The target is the ArnR1-like winged helix-turn-helix domain-containing protein from a Thermoprotei archaeon.

Target sequence: MRRGRRSKLEIYASILEAIKRERKCRVTRILLYANLSYDRLIKYLTDLEKAGLIEKEKHNRGVYYRVTAKGDEFLKEYQRIVKFIESFGLRL

Starting minibinder: MSRAARVIAAAMRRLRSRPGKPSASEIREALKFLIAYLRRLERRKRRRGGGGDAAADILLLKLLIEVLEEKLERVEREEEREREREQ

The predicted pose of the binder on its target:
């Protein structure tokens, strides 16, 4: 196990959770919760958008993110996976 | 529940079929099953020209496979150390 490093699965889930927490979620808000560099966060957001888990909403005041129905399903499956892995005495 | 979710649940249930921590062999079998399904989804996605419903399932499977591969490496090292102690 590598010390202090989150899996990519954990990182994607944390970004989705951060977006769901906020009504008007901009990149700067996600950055506060995600503990990532800006460049890494943009790459993860692009991956999530390509997978259909988040969407951009363009407004005159900027771009906001929201979690799609597929993104909600992803988070539910993530929680099931975490529970199964932890029940074995392993850590995600 | 999506088909990918059912496939993942089936793989994870195999890991819970015995009490205690799963063996390296059990993790390898779950991985074989998930990788085969991932390859099937990737072929289907390429034929349909990208995105759509399969993209989310493919991402989740790839991430789960990465997690299980990492845990397999740890379990394999533990089992190897046990064999060395028997000498």

All structures and outcomes here are computed predictions, and none has been checked by experiment.

The first trial is A9R+M12Q+G52P, and predicted binding comes out stronger than for the starting design. In binder helix 1, Q12 keeps methionine's contact with target F84 but loses I85, while R9 sits near the like-charged target R80. In helix 3, P52 rests against target K70, replacing a backbone hydrogen bond. These contacts do not readily explain the gain. All three mutations carry forward.

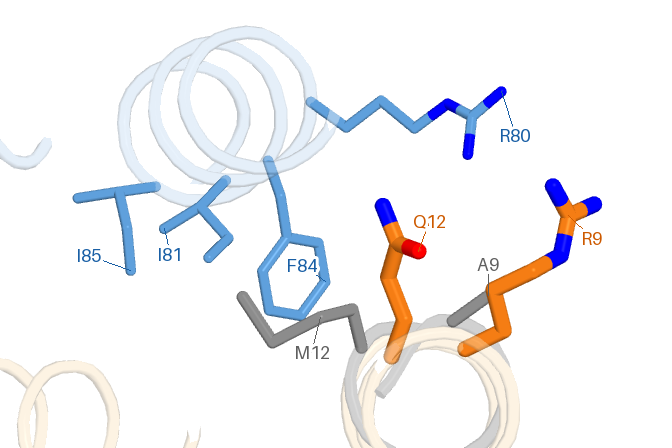
M12Q and A9R near target R80, I81, F84 and I85, with old side chains gray, new ones orange and target residues blue. Here and below, any dashes link polar atoms that lie close in one sampled model; the text follows the consensus of the predictions, so the two can differ.

For L63F, we'd expect far weaker binding than for the best design so far. Binder L63, in helix 3, nestles among target K8, L9, Y12 and F74. Phenylalanine keeps L9 but otherwise meets target Y78, I81 and V82, suggesting that the larger ring cannot use leucine's niche. L63 stays.

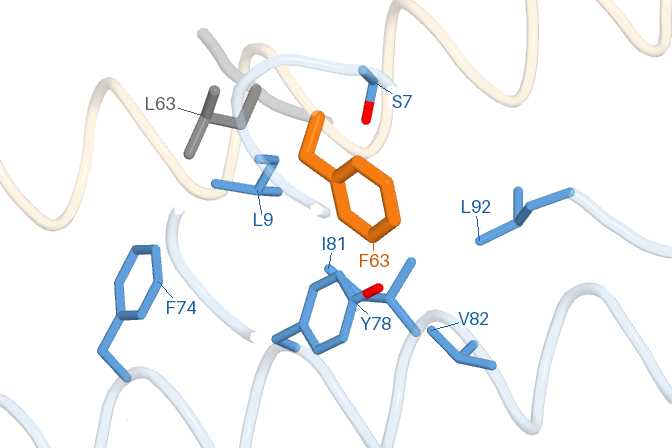
L63F with target L9, F74, Y78, I81 and V82.

With M1K+Q12Y+A55D, modelled engagement of the target wanes sharply. Binder K1 loses methionine's contacts with target E73 and F74, the new tyrosine reaches target I85 as well as F84, and binder D55 remains against target A51. The pose also shifts. No single mutation can be blamed, and the set is dropped.

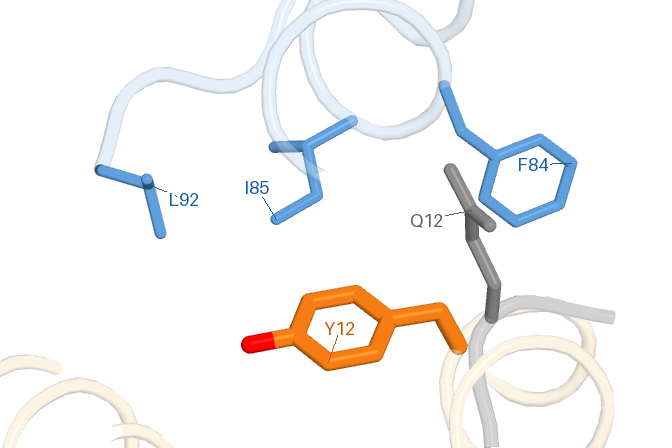
Q12Y near target F84, I85 and L92, with the old binder laid onto the new pose.

Status of E66D+K71R: predicted affinity falls far below that of the best design so far. In binder helix 3, the shorter D66 no longer reaches target K8. Binder R71 still touches target L92 but lacks lysine's hydrogen bond to the target R91 backbone. Both charges are conserved, so reach and shape probably matter. Neither mutation is kept.

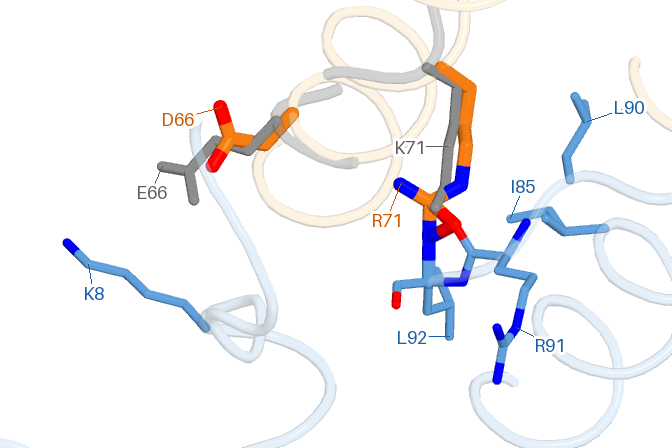
K71R and E66D with target K8, L90, R91 and L92.

A5K makes for an essentially unchanged binder in the prediction. The helix 1 lysine keeps alanine's contact with target E77 and adds a salt bridge to target E73. Surface salt bridges compete with water, which may explain the lack of benefit. The best design so far retains A5.

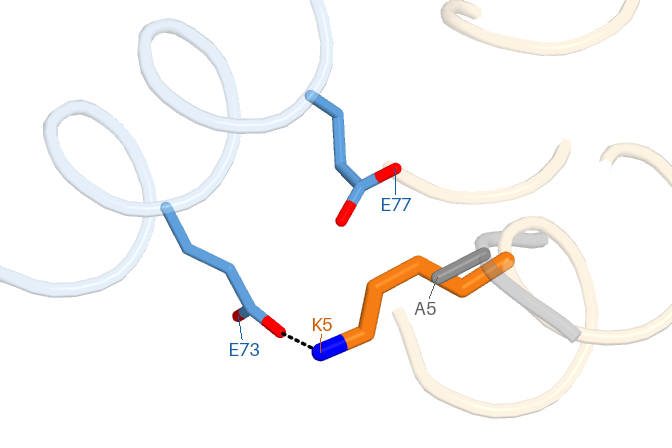
A5K beside target E73 and E77.

The P22V+E66K variant is predicted to be a far worse binder than the best design so far. Before the change, binder loop residue P22 lies against target F88, and binder E66 against target K8. The variant cannot be placed reliably, so its contacts are unknown. A loosened loop or repulsion from target K8 could contribute. The pair is discarded.

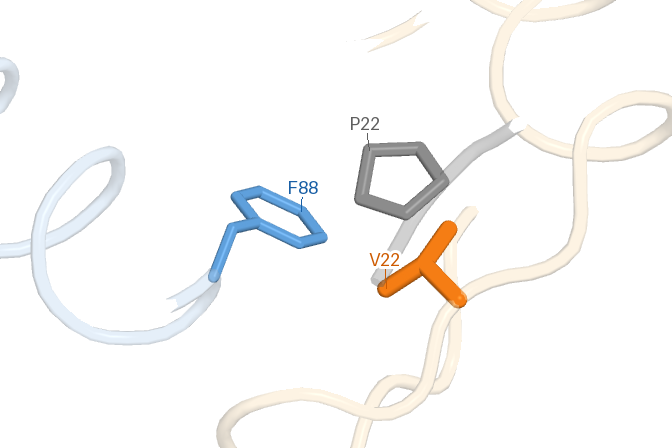
P22V and target F88.

With L64A+E70D, computed binding comes out far weaker, and neither mutation is adopted. In helix 3, alanine only grazes target I81, which leucine covered, and D70 loses glutamate's marginal contact with target S7. Lost hydrophobic packing is a plausible cause, though the two changes are not separated.

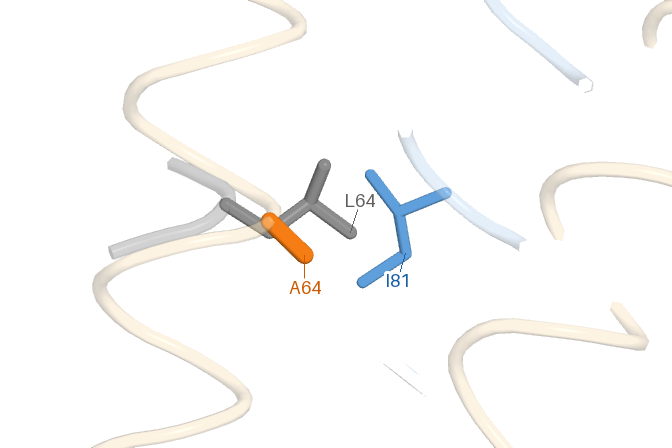
L64A beside target I81.

For L63V+E66D, we'd expect binding far weaker than that of the best design so far, which stands. No dependable binding geometry emerges. Both side chains get shorter, so valine may underfill the niche by target L9, Y12 and F74, and aspartate may again fall short of target K8.

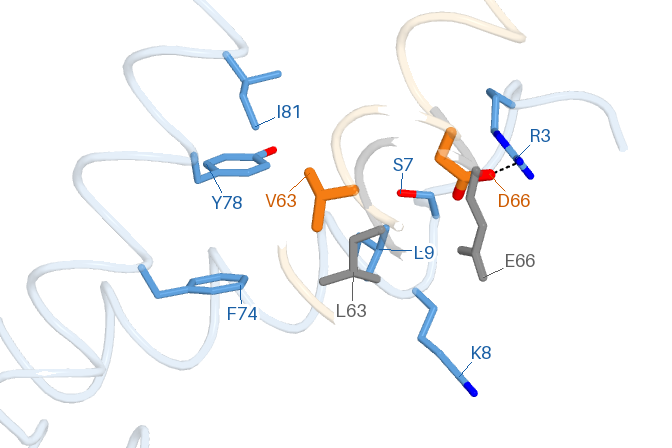
L63V and E66D with target K8, L9, F74, Y78 and I81.

Predicted engagement of the target wanes with L63W+K71L. Like phenylalanine, binder W63 leaves target K8, Y12 and F74 for Y78, I81 and V82, and it also touches target L92 and hydrogen bonds to S7. Binder L71 meets target F88 and L90, but its side chain cannot hydrogen bond to the R91 backbone. Both mutations are set aside.

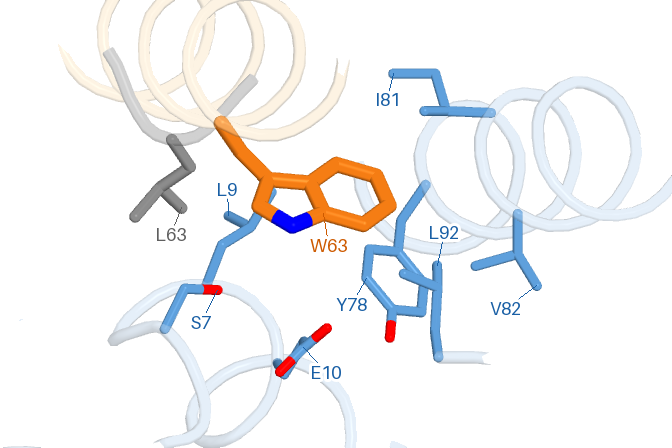
L63W among target S7, L9, Y78, I81, V82 and L92.

Status of A55D+R74I: predicted affinity improves over the best design so far. In helix 3, D55 touches target A51 as alanine did, while I74 only brushes target L90 and loses arginine's faint contact with R91. Binder P52 gains a backbone hydrogen bond to target K70. A less positive binder may suit target K50 and R91, but the contacts give no clear explanation. Both mutations carry forward.

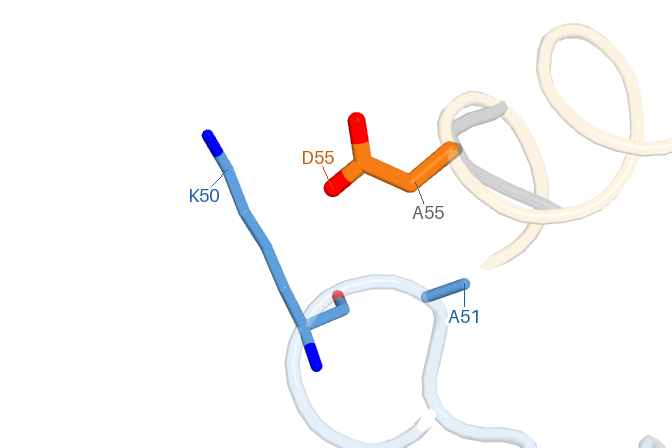
A55D beside target K50 and A51.

A5K+P52S makes for a better predicted binder, and both mutations are kept. Binder K5 again forms a salt bridge with target E73. Where proline offered a backbone hydrogen bond to target K70, serine both hydrogen bonds to K70 and touches target A51. The earlier neutral result for A5K hints that serine helps, although that was on a different background.

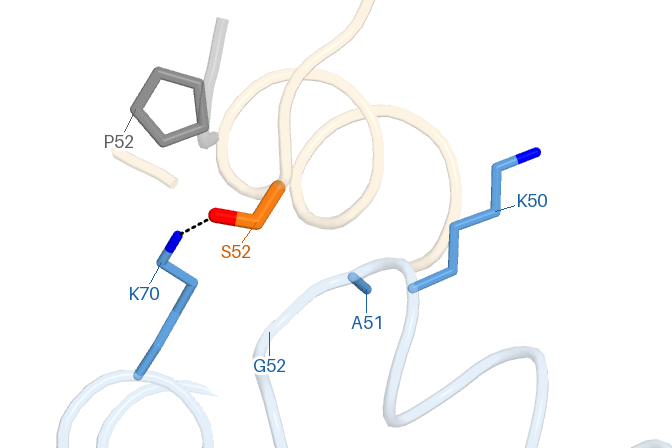
P52S near target K50, A51, G52 and K70, with the old binder laid onto the new pose.

The R16V+K71Y variant is modelled as a far worse binder than the best design so far and is dropped. In helix 1, V16 keeps target F84 and adds F88. Binder Y71 lies against target I85, F88 and L90, giving up L92 and the hydrogen bond to the R91 backbone. The new nonpolar contacts apparently do not make up for what is lost.

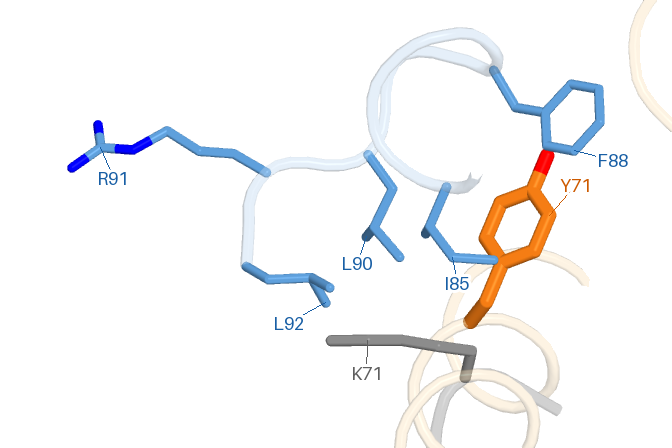
K71Y with target I85, F88, L90, R91 and L92.

With S52P+K71A, predicted binding comes out weaker. Binder P52 only skims target A51 and K70, without serine's hydrogen bond. Binder A71 makes only glancing contact with target I85, L90 and L92 and loses the bond to the R91 backbone. Either loss could matter, and S52 and K71 stay.

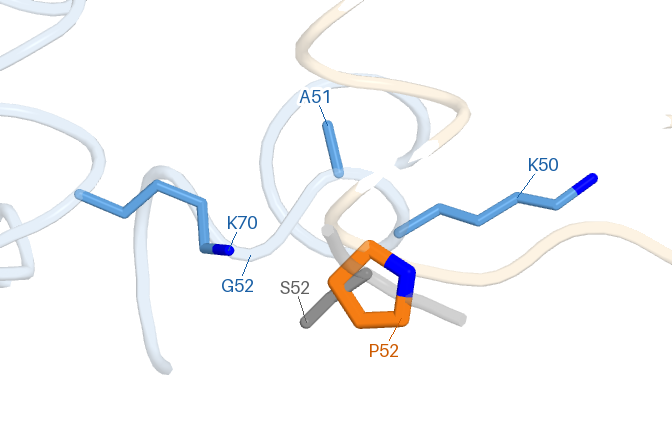
S52P near target K50, A51, G52 and K70.

For L15E+L63F, we'd expect far weaker binding, and the pair is not kept. Binder L15, in helix 1, had lain against target F84 and F88, but the variant has no trustworthy pose to compare. L63F was already costly alone, so any added penalty from placing a charge by those rings is uncertain.

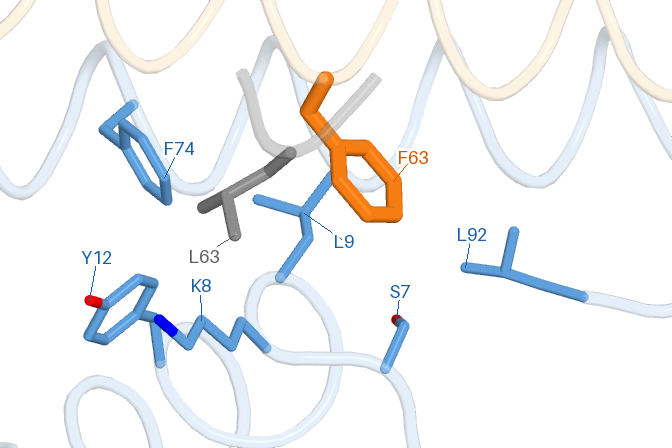
L63F with target K8, L9, Y12 and F74.

Modelled engagement of the target intensifies with L64F, which carries forward. The ring keeps leucine's contact with target I81 and extends to F84, probably covering this hydrophobic surface more fully. Elsewhere, binder E66 gains a hydrogen bond to the target K8 backbone, while binder L15 loses touch with target F88.

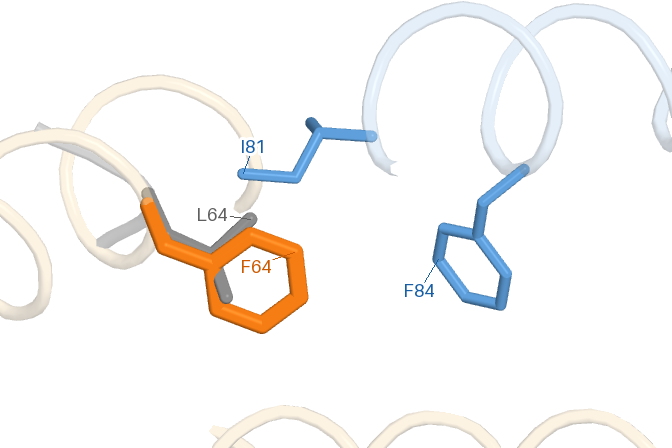
L64F beside target I81 and F84.

Status of R16S: predicted affinity is about the same as for the best design so far. Binder R16 lies along target F84 and F88, which serine scarcely reaches, so these contacts seem to contribute little. R16 is retained.

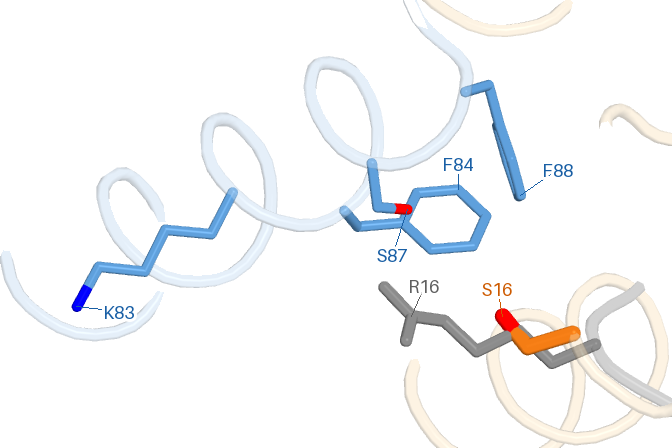
R16S near target K83, F84, S87 and F88.

R16E+A56L+L63M makes for a far worse binder in the prediction. Binder E16 keeps target F84 and F88, and L56 presses against target K70 and E73, where alanine made little contact. Binder M63 trades target K8 and Y12 for E77 and Y78. The pose shifts, and binder M1 loses target E73 and F74. The cause is not isolated, and all three are discarded.

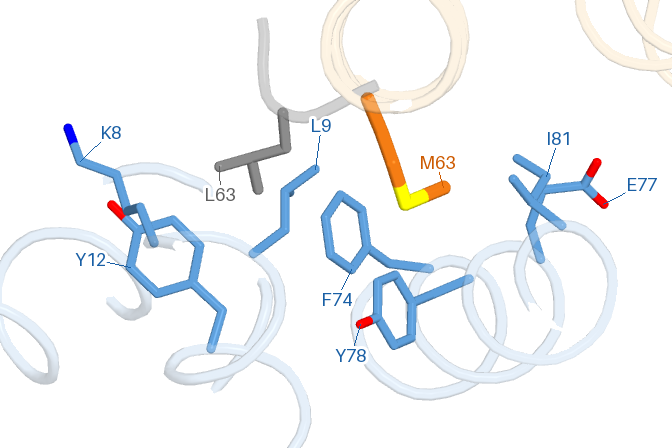
L63M among target K8, L9, Y12, F74, E77 and Y78.

The S52H variant is predicted to be about as good a binder as the best design so far. Histidine keeps target A51, adds G52 and hydrogen bonds to the target K50 backbone instead of K70. One polar contact seems to substitute for the other, and S52 stays.

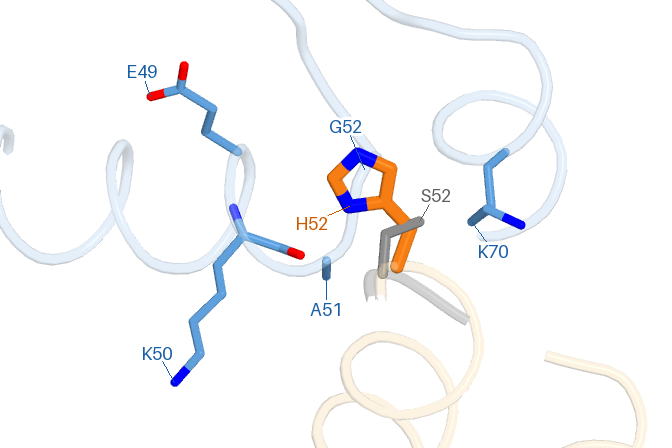
S52H near target K50, A51, G52 and K70.

The overall best design is A5K+A9R+M12Q+G52S+A55D+L64F+R74I. Its interface is modelled with confidence, and it is predicted to bind far better than the starting design.

Final sequence: MSRAKRVIRAAQRRLRSRPGKPSASEIREALKFLIAYLRRLERRKRRRGGGSDADADILLLKLFIEVLEEKLEIVEREEEREREREQ

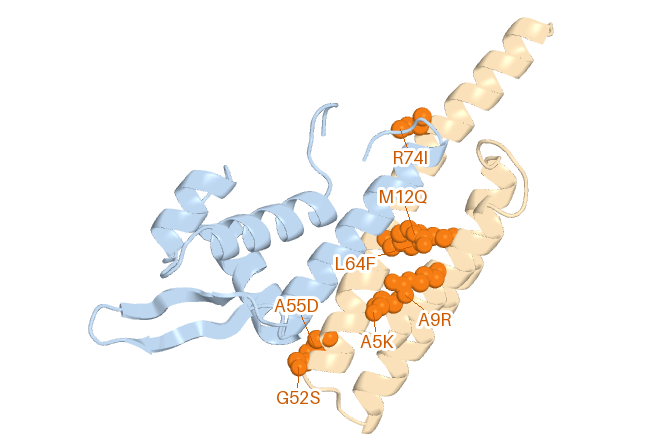
The final complex, with the target pale blue, the binder pale orange and side chains that differ from the start as orange spheres.

For this target, the predictions favor a closely fitted hydrophobic face on binder helix 3. They prefer leucine at 63, against target K8, L9, Y12 and F74, and phenylalanine at 64, across target I81 and F84, with binder L59, L60 and V67 alongside. Long polar side chains border this face: binder E66 and K71 reach the backbones of target K8 and R91, respectively. Binder L15 and P22 cover target F84 and F88. There is more freedom at binder position 52 (serine or histidine) and position 16 (arginine or serine).

The clearest thing to avoid is replacing binder L63: phenylalanine lowers predicted binding alone, and valine, tryptophan and methionine appear only in combinations that fare worse. The predictions also disfavor variants that shrink binder position 64 or replace L15, P22, E66 or K71, though each of those changes comes with other mutations.